The feature that stands out on this face of the target is a tryptophan near the start of the chain, a broad aromatic surface with a histidine and several leucines close by. The target is Ribonuclease VapC32, a bacterial toxin of the toxin-antitoxin type, and the binder is a 91-residue minibinder.

Target sequence: MVLVDTSVWIDHLRSSNTTLTTLLNDGEAAIHPFIIGELACGNLKNRKEILSLLHALPHIDKADDDEILFFIEKHKLMGLGIGLIDIHLLASCKLGNAQLFTRDKRLRQAAEHLEVSIS

Starting binder sequence: KKKIKRIALLFALNNDSGDPTDVLIFLLKIVTTIRGFLIEVLGIKDPKNFPFKIVDAEQDDDKIEIYAQSDNKKFEIVYDLKTDKIVEYKQ

The two are predicted to dock like this:
């Protein structure tokens, strides 16, 4: 399973992303509650339909608060210019044995260090 | 009949618009409809552990013949573009 980050969904909505469409075709694209939340904070075309369809994708579970605090300390994720949601995505990928697909350079670098990046 | 391994490419054959949002909705509708159908008919208890992939697709008028695979099982599915529903299923 590949967890598709908010930056990729937004990138596709501006201009088609062939990696994303391939992941969807192959049944490998997954969603996360915080990614749905981030997309919901934006101005989505066809908002109701897109959010409903995203909920029908395979979900990657979020980590709990204690797991996140432990994960930050263990992997020294403080001060890297990534946010709490980004850390949640990394932790969920690690715990769920999933890979992360992101367009964000800093998040991709952290994902590569943790060996959870698709690229 | 046209053989196309990527459902997103079938969008170009069925729409004059290249709008990325419309491509995404088209693809999501088909993929999530097939997934929901297979989860139901196979009695999948843990949907998070139900991997499947589309191996091949052929379009015939308003119907798409979809060949999907999960583990060692193969499925033939006919999706109706007019109704957004599955109209045939064979394992």
């Amino acid at each position: 399973m590949v967890l598709v980050d908010t930056s990729v969904w937004i990138d596709h909505l501006r201009s088609s992303n062939t990696t994303l469409t391939t992941l969807l075709n192959d049944g490998e694209a997954a969603i996360h509650p915080f990614i749905i939340g981030e997309l919901a904070c934006g101005n989505l075309k066809n908002r109701k339909e897109i959010l409903s369809l995203l909920h029908a994708l395979p979900h990657i579970d979020k980590a709990d608060d204690d797991e996140i605090l432990f994960f930050i300390e263990k992997h020294k994720l403080m001060g890297l210019g990534i946010g709490l949601i980004d850390i949640h995505l990394l932790a969920s990928c690690k715990l769920g044995n999933a890979q992360l697909f992101t367009r964000d350079k800093r998040l991709r670098q952290a994902a590569e260090h943790l060996e959870v990046s698709i690229s | 009949k046209k053989k196309i391994k990527r459902i997103a490419l079938l969008f170009a054959l069925n729409n004059d618009s290249g709008d990325p949002t419309d491509v995404l909705i088209f693809l999501l509708k088909i993929v999530t409809t097939i997934r929901g159908f297979l989860i139901e008919v196979l009695g999948i208890k843990d949907p998070k552990n139900f991997p499947f992939k589309i191996v091949d697709a052929e379009q015939d008028d308003d119907k798409i013949e979809i060949y999907a695979q999960s583990d060692n099982k193969k499925f033939e599915i006919v999706y109706d573009l007019k109704t957004d529903k599955i109209v045939e299923y064979k394992q």

That tryptophan is the target's Trp9, on a helix with His12 and Leu13. Beside it sit Thr21, Leu24 and Asn25 on one side and Leu53, Leu54 and Leu57 on the other, so the middle of the site is greasy. The rim is more polar, with Lys45, Glu49 and Asp26. The binder covers the middle mostly with its second helix, using Leu24, Ile25, Leu27 and Leu28, while Ile7 and Ile54 reach Asn25 through their backbones. All structures and binding effects here are calculated, not measured, and would need experiments to confirm them. Each round below changes the incumbent, meaning the best design so far, and is compared with it.

The first round is L27S, in the middle of the binder's second helix. Under L27S, the interface with the target is predicted to become weaker. Leu27 touches the target's Thr21 and Leu24; Ser27 keeps only Leu24. Ile7 loses its backbone hydrogen bond to Asn25, Ile54 loses one of its two backbone links there, and Leu28 lets go of Leu24. A likely reason is that serine is too small and polar to replace leucine on a greasy patch. The starting design stays the incumbent.

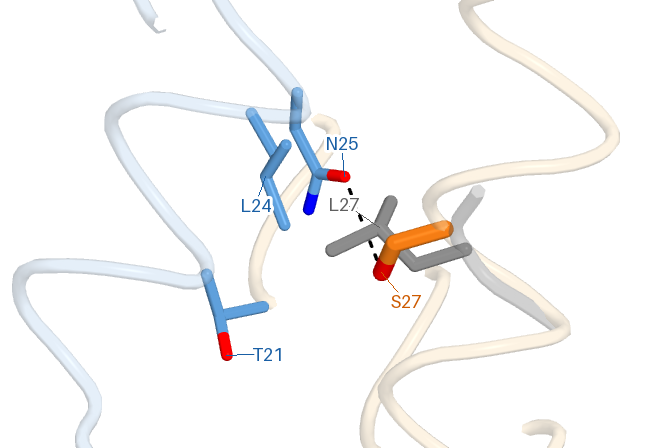
Close-up of L27S, with the old side chain in gray, the new one in orange and the target's Thr21, Leu24 and Asn25 in blue. Here and below, any dashes link polar atoms that lie close in one sampled model; only those that persist from model to model count as bonds in the text.

Next come two mutations together, A8S + I54D, one on the binder's first helix and one on its second strand. What is modeled in this case is A8S + I54D, and it appears to leave predicted binding to the target about the same. Ala8 rests against Thr21, whereas Ser8 makes a backbone hydrogen bond to Asn25. Ile54 has two backbone links to Asn25, and Asp54 has no lasting contact with the target. Lys53 next door also loses Asp26. The contacts alone don't explain why the total comes out level, and the pair can't be split into separate effects. The incumbent is unchanged.

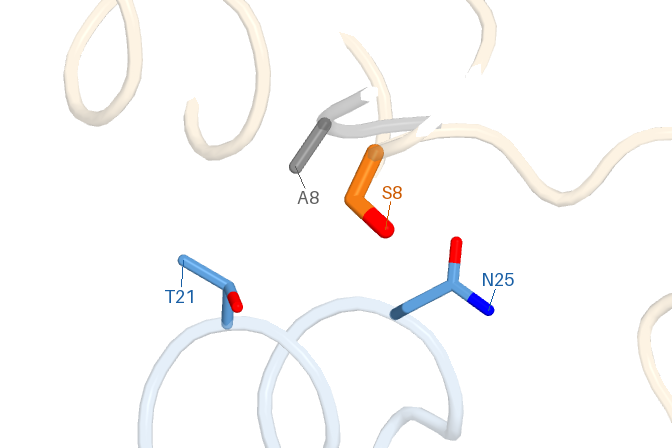
Close-up of A8S, showing the target's Thr21 and Asn25.

The next round is K48R, in a binder loop at the edge of the site. The K48R mutant should, by prediction, bind the target about as well as the incumbent does. Lys48 forms a salt bridge with the target's Asp61, and Arg48 forms the same one. Both side chains are long and positively charged, which probably accounts for the tie. The starting design is still the one to beat.

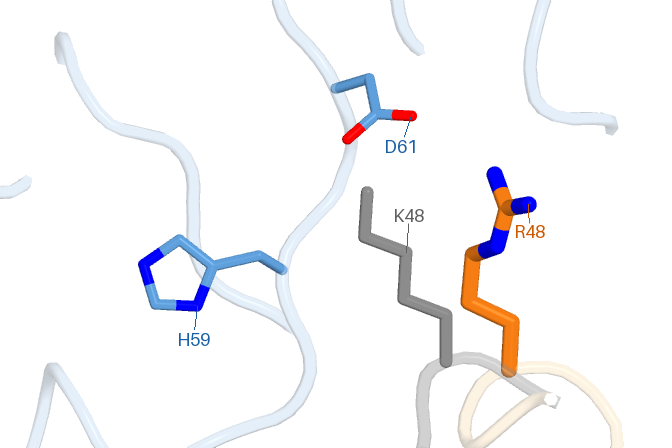
Close-up of K48R, showing the target's His59 and Asp61.

P20Q + L24T changes two positions on the second helix, both facing the His12 region. Once P20Q + L24T is introduced, the predicted interaction between this binder and the target weakens. Pro20 has a backbone hydrogen bond to His12 and touches His12, Leu13 and Ser15. Gln20 hydrogen-bonds to His12, including its backbone, and lies against Leu13, Arg14, Ser15 and Ser16. Leu24 sits on Trp9 and His12; Thr24 hydrogen-bonds to His12 and touches Leu13, but gives up Trp9. Ala8 also loses Thr21. The smaller, more polar threonine may be a poor trade beside tryptophan, though neither mutation can be blamed alone. The incumbent stands.

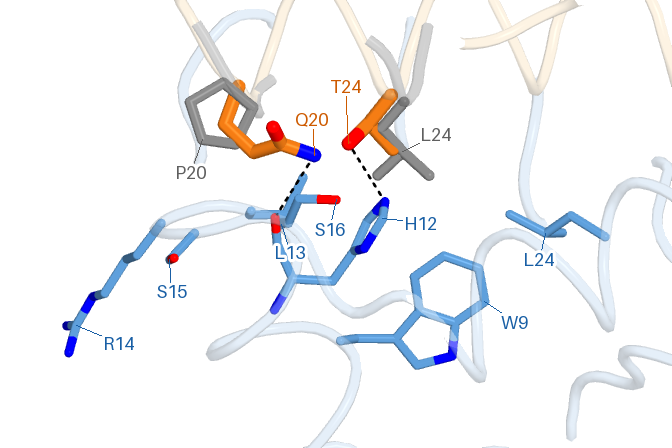
Close-up of P20Q + L24T, showing the target's Trp9, His12, Leu13, Arg14, Ser15, Ser16 and Leu24.

The next pair is I4V + K48N, one on the binder's first strand and one back in the loop at 48. Following I4V + K48N, this binder is predicted to bind the target more tightly. Position 4 has no lasting contact with the target as either isoleucine or valine. At 48, the salt bridge to Asp61 disappears, and the Asn48 side chain instead hydrogen-bonds to the backbone of His59 and rests against that residue. Ala8 loses Thr21 here too. The new His59 contacts are a plausible source of the gain, but the mutations arrive together, so that remains a guess. The incumbent now carries Val4 and Asn48.

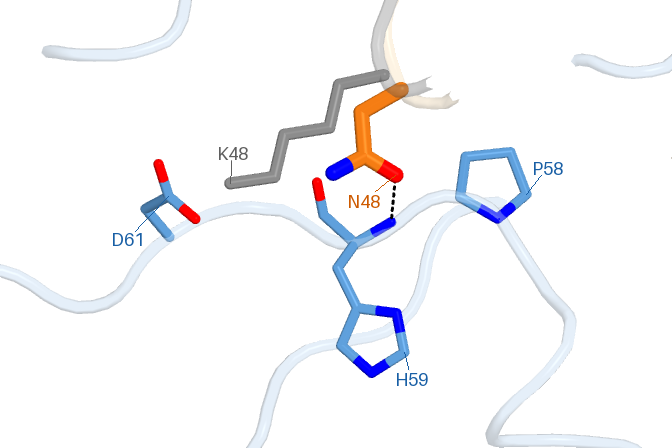
Close-up of K48N, showing the target's Pro58, His59 and Asp61.

K5R + L28F comes next, with position 5 in a loop and position 28 in the greasy center. The K5R + L28F variant is set against the incumbent, and its predicted binding to the target is found to be far inferior. Lys5 only grazes Asn25, while Arg5 makes a backbone hydrogen bond to it. Leu28 touches Leu24, Leu53 and Leu57; Phe28 keeps all three and adds Trp9 and Leu54. Asn48 picks up Pro58 as well. On paper every change is a gain, so the contacts don't explain the large drop. Phenylalanine may simply be too bulky here, but K5R is also in play. The incumbent keeps Lys5 and Leu28.

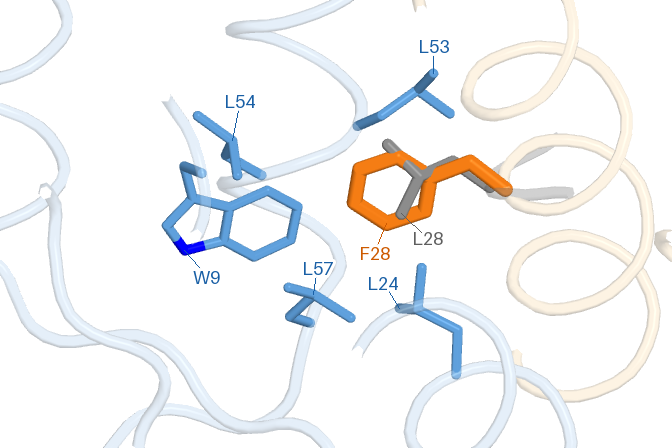
Close-up of L28F, showing the target's Trp9, Leu24, Leu53, Leu54 and Leu57.

P51T is a single mutation in the loop just before the second strand. Under P51T, the interface with the target is predicted to become stronger. Pro51 has no lasting contact with the target, and Thr51 rests against Met1. The likely reason is modest: a side chain that was idle now covers a little of the target. Thr51 joins Val4 and Asn48 in the incumbent.

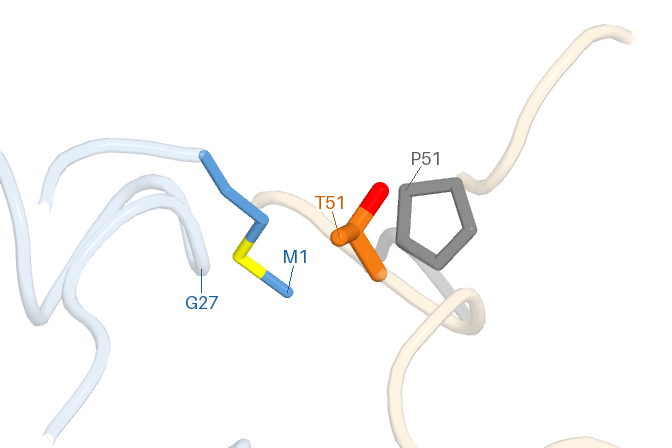
Close-up of P51T, showing the target's Met1 and Gly27.

P20E returns to position 20, this time on its own. What is modeled in this case is P20E, and it appears to impair predicted binding to the target. Glu20 keeps the backbone hydrogen bond to His12 and the contacts with His12, Leu13 and Ser15, and it adds Ser16. Nothing visible is lost, so the contacts don't account for the result. Proline stays at 20.

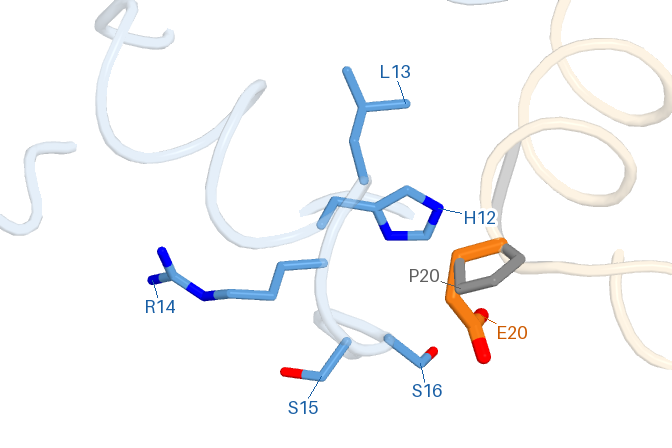
Close-up of P20E, showing the target's His12, Leu13, Arg14, Ser15 and Ser16.

L27R puts a long, charged side chain where the first round tried a short one. The L27R mutant should, by prediction, bind the target far less avidly than the incumbent. Arg27 still touches Thr21 and Leu24, as Leu27 does. The losses are around it: Arg6 leaves Asn25, Ile7 loses its backbone hydrogen bond to Asn25, and Pro20 loses its own to His12. Pro20 gains Arg14 and Leu24 gains Leu13 in partial exchange. The probable problem is a positive charge set against greasy Leu24. The incumbent keeps Leu27.

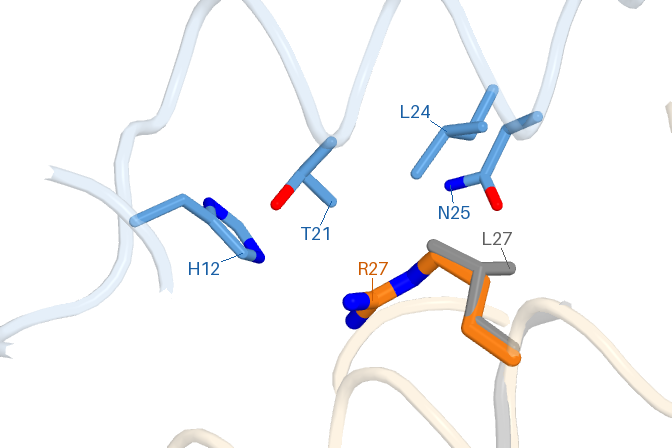
Close-up of L27R, showing the target's His12, Thr21, Leu24 and Asn25.

L28V tests a smaller greasy side chain in the center. Once L28V is introduced, the predicted interaction between this binder and the target weakens by a large margin. Leu28 reaches Leu24, Leu53 and Leu57, while Val28 reaches only the first two, although the binder's Thr32 picks up Leu57. Valine is just as greasy but shorter, so it probably fills the space less well. Leu28 remains in the incumbent.

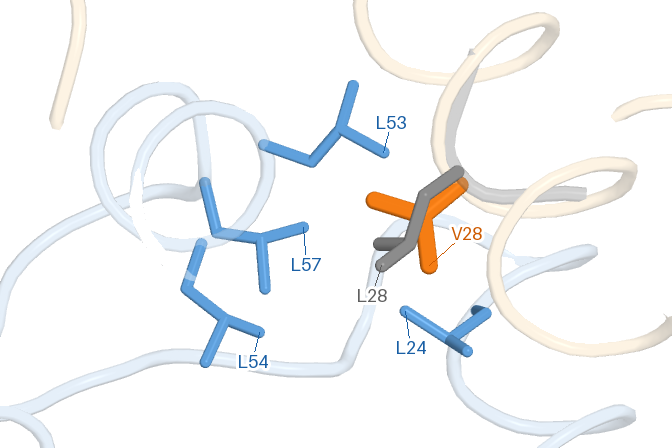
Close-up of L28V, showing the target's Leu24, Leu53, Leu54 and Leu57.

K29Y sits one residue along the same helix. Following K29Y, this binder is predicted to bind the target much less tightly. Lys29 forms a salt bridge with Glu49 and lies along Leu53. Tyr29 keeps Leu53 and stays on Glu49, but with a hydrogen bond in place of the salt bridge. Tyrosine has no positive charge to answer the glutamate, which is the likeliest cost. The incumbent is unchanged.

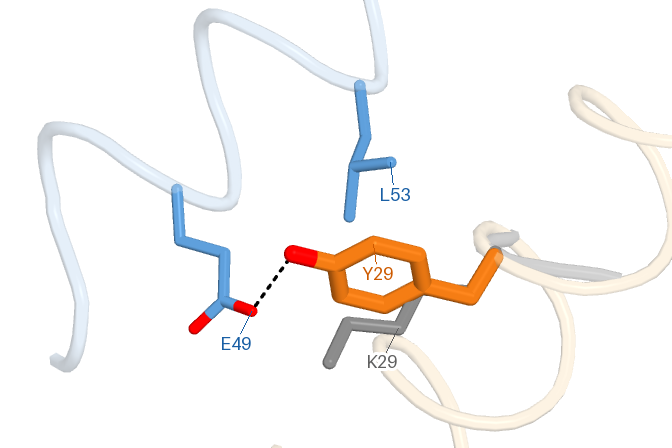
Close-up of K29Y, showing the target's Glu49 and Leu53.

K5F + R35K combines the loop position 5 with the far end of the second helix. The K5F + R35K variant is set against the incumbent, and its predicted binding to the target is found to be far inferior. Phe5 gains Thr21, where Lys5 merely brushes Asn25. Arg35 rests on Pro58, and Lys35 just skims Ala56 and Pro58. Elsewhere, Arg6 and Ile7 lose their contacts with Asn25, and Pro20 no longer rests on His12. Those losses may explain the fall, but the two mutations can't be told apart. Lys5 and Arg35 stay.

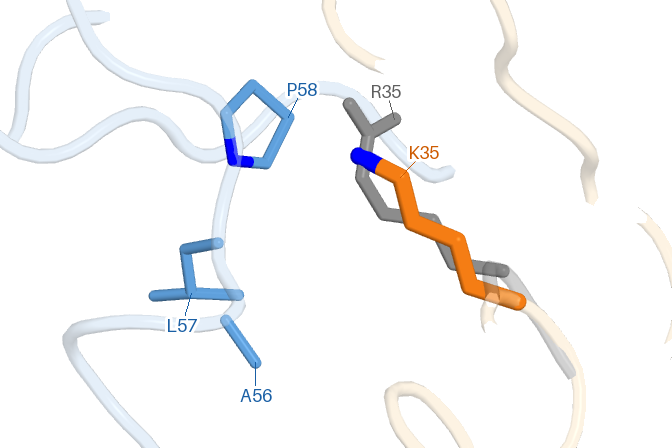
Close-up of R35K, showing the target's Ala56, Leu57 and Pro58.

I54V revisits the second strand beside Asn25. Under I54V, the interface with the target is predicted to become neither stronger nor weaker, to within a small margin. Val54 keeps both of Ile54's backbone links to Asn25. Since the backbone does the work and the two side chains are alike, a tie is unsurprising. Ile54 stays.

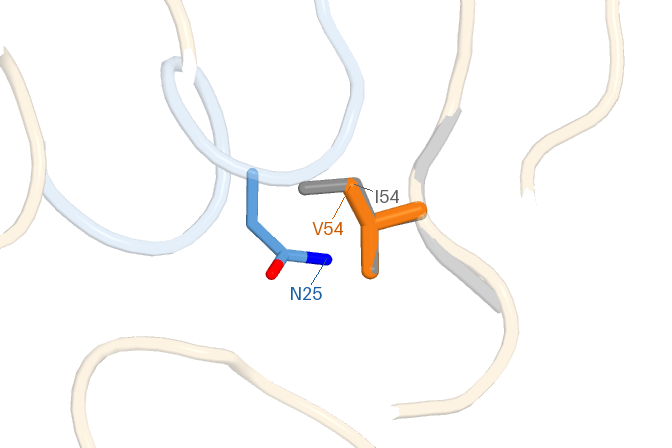
Close-up of I54V, showing the target's Asn25.

P20V tries a greasy side chain at position 20. What is modeled in this case is P20V, and it appears to impair predicted binding to the target. Val20 touches Leu13, Arg14, Ser15 and Ser16 but loses His12 entirely, including the backbone hydrogen bond. That loss may contribute, yet it can't be the whole story at this position, because Glu20 keeps His12 and also falls short. The incumbent holds on to Pro20.

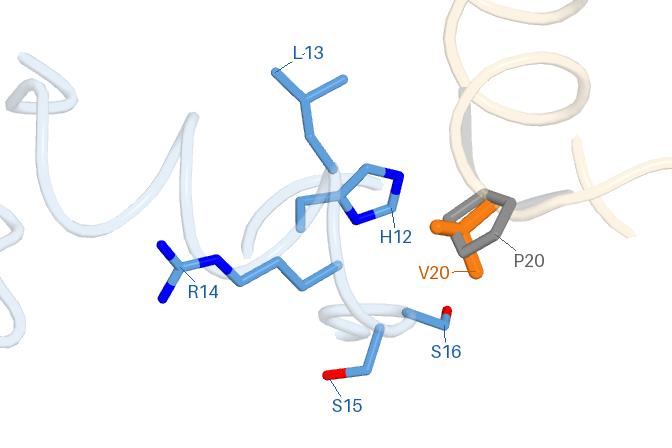
Close-up of P20V, showing the target's His12, Leu13, Arg14, Ser15 and Ser16.

K53T is on the second strand, next to Asp26. The K53T mutant should, by prediction, bind the target less avidly than the incumbent. Lys53 lies against Asp26. Thr53 does too, and its side chain adds a hydrogen bond to that residue's backbone. The likely cost is the lost positive charge beside an acidic residue. Lys53 stays.

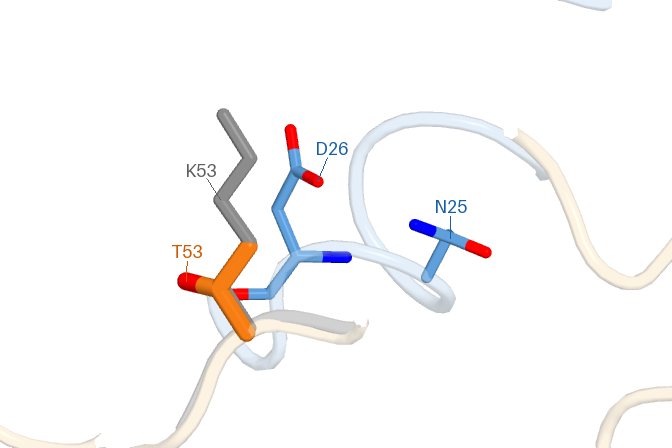
Close-up of K53T, showing the target's Asn25 and Asp26.

F52V changes the loop residue between Thr51 and Lys53. Once F52V is introduced, the predicted interaction between this binder and the target strengthens. Phe52 and Val52 make the same backbone-to-backbone hydrogen bond with Gly27, and neither side chain has a listed contact with the target. The contacts therefore don't explain the gain. Val52 enters the incumbent.

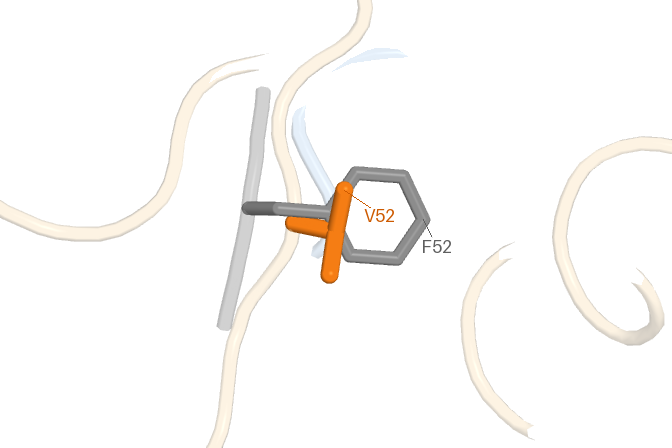
Close-up of F52V, where no target residue is close enough to be drawn.

That incumbent is the overall best: the starting design plus I4V, K48N, P51T and F52V, predicted to bind far better than the start.

Final binder sequence: KKKVKRIALLFALNNDSGDPTDVLIFLLKIVTTIRGFLIEVLGIKDPNNFTVKIVDAEQDDDKIEIYAQSDNKKFEIVYDLKTDKIVEYKQ

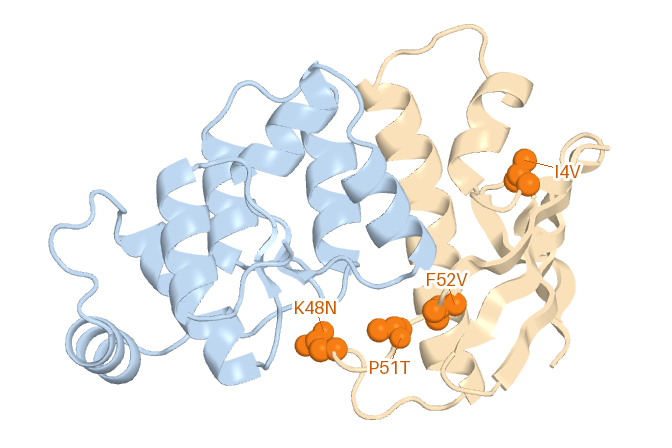
The whole final complex, with the target in pale blue, the binder in pale orange and the side chains that differ from the start as orange spheres.

So what does this target want from a binder? The predictions favor a greasy helix across the middle, with leucine at 27 and 28. Serine and arginine both lose at 27, and valine loses at 28; phenylalanine at 28 also fares badly, though only alongside K5R. Leucine at 24 suits Trp9, but its one test is shared with P20Q. Around that core, the predictions favor positive charge facing the target's acids: lysine at 29 for Glu49 and lysine at 53 for Asp26. Proline at 20 beats glutamate and valine outright, and glutamine in a pair, for reasons the contacts leave open. At 54 the backbone links to Asn25 seem to matter more than the exact side chain, and even their loss comes out level when paired with A8S. Loop positions 48, 51 and 52 are where improvement appears, with asparagine reaching His59, threonine reaching Met1, and valine helping without a visible cause. What to avoid is polar or charged side chains at 27, a change of size at 28, and loss of the positive charge at 29 or 53. Changes at 5 and 35 look risky, but they are never tested alone.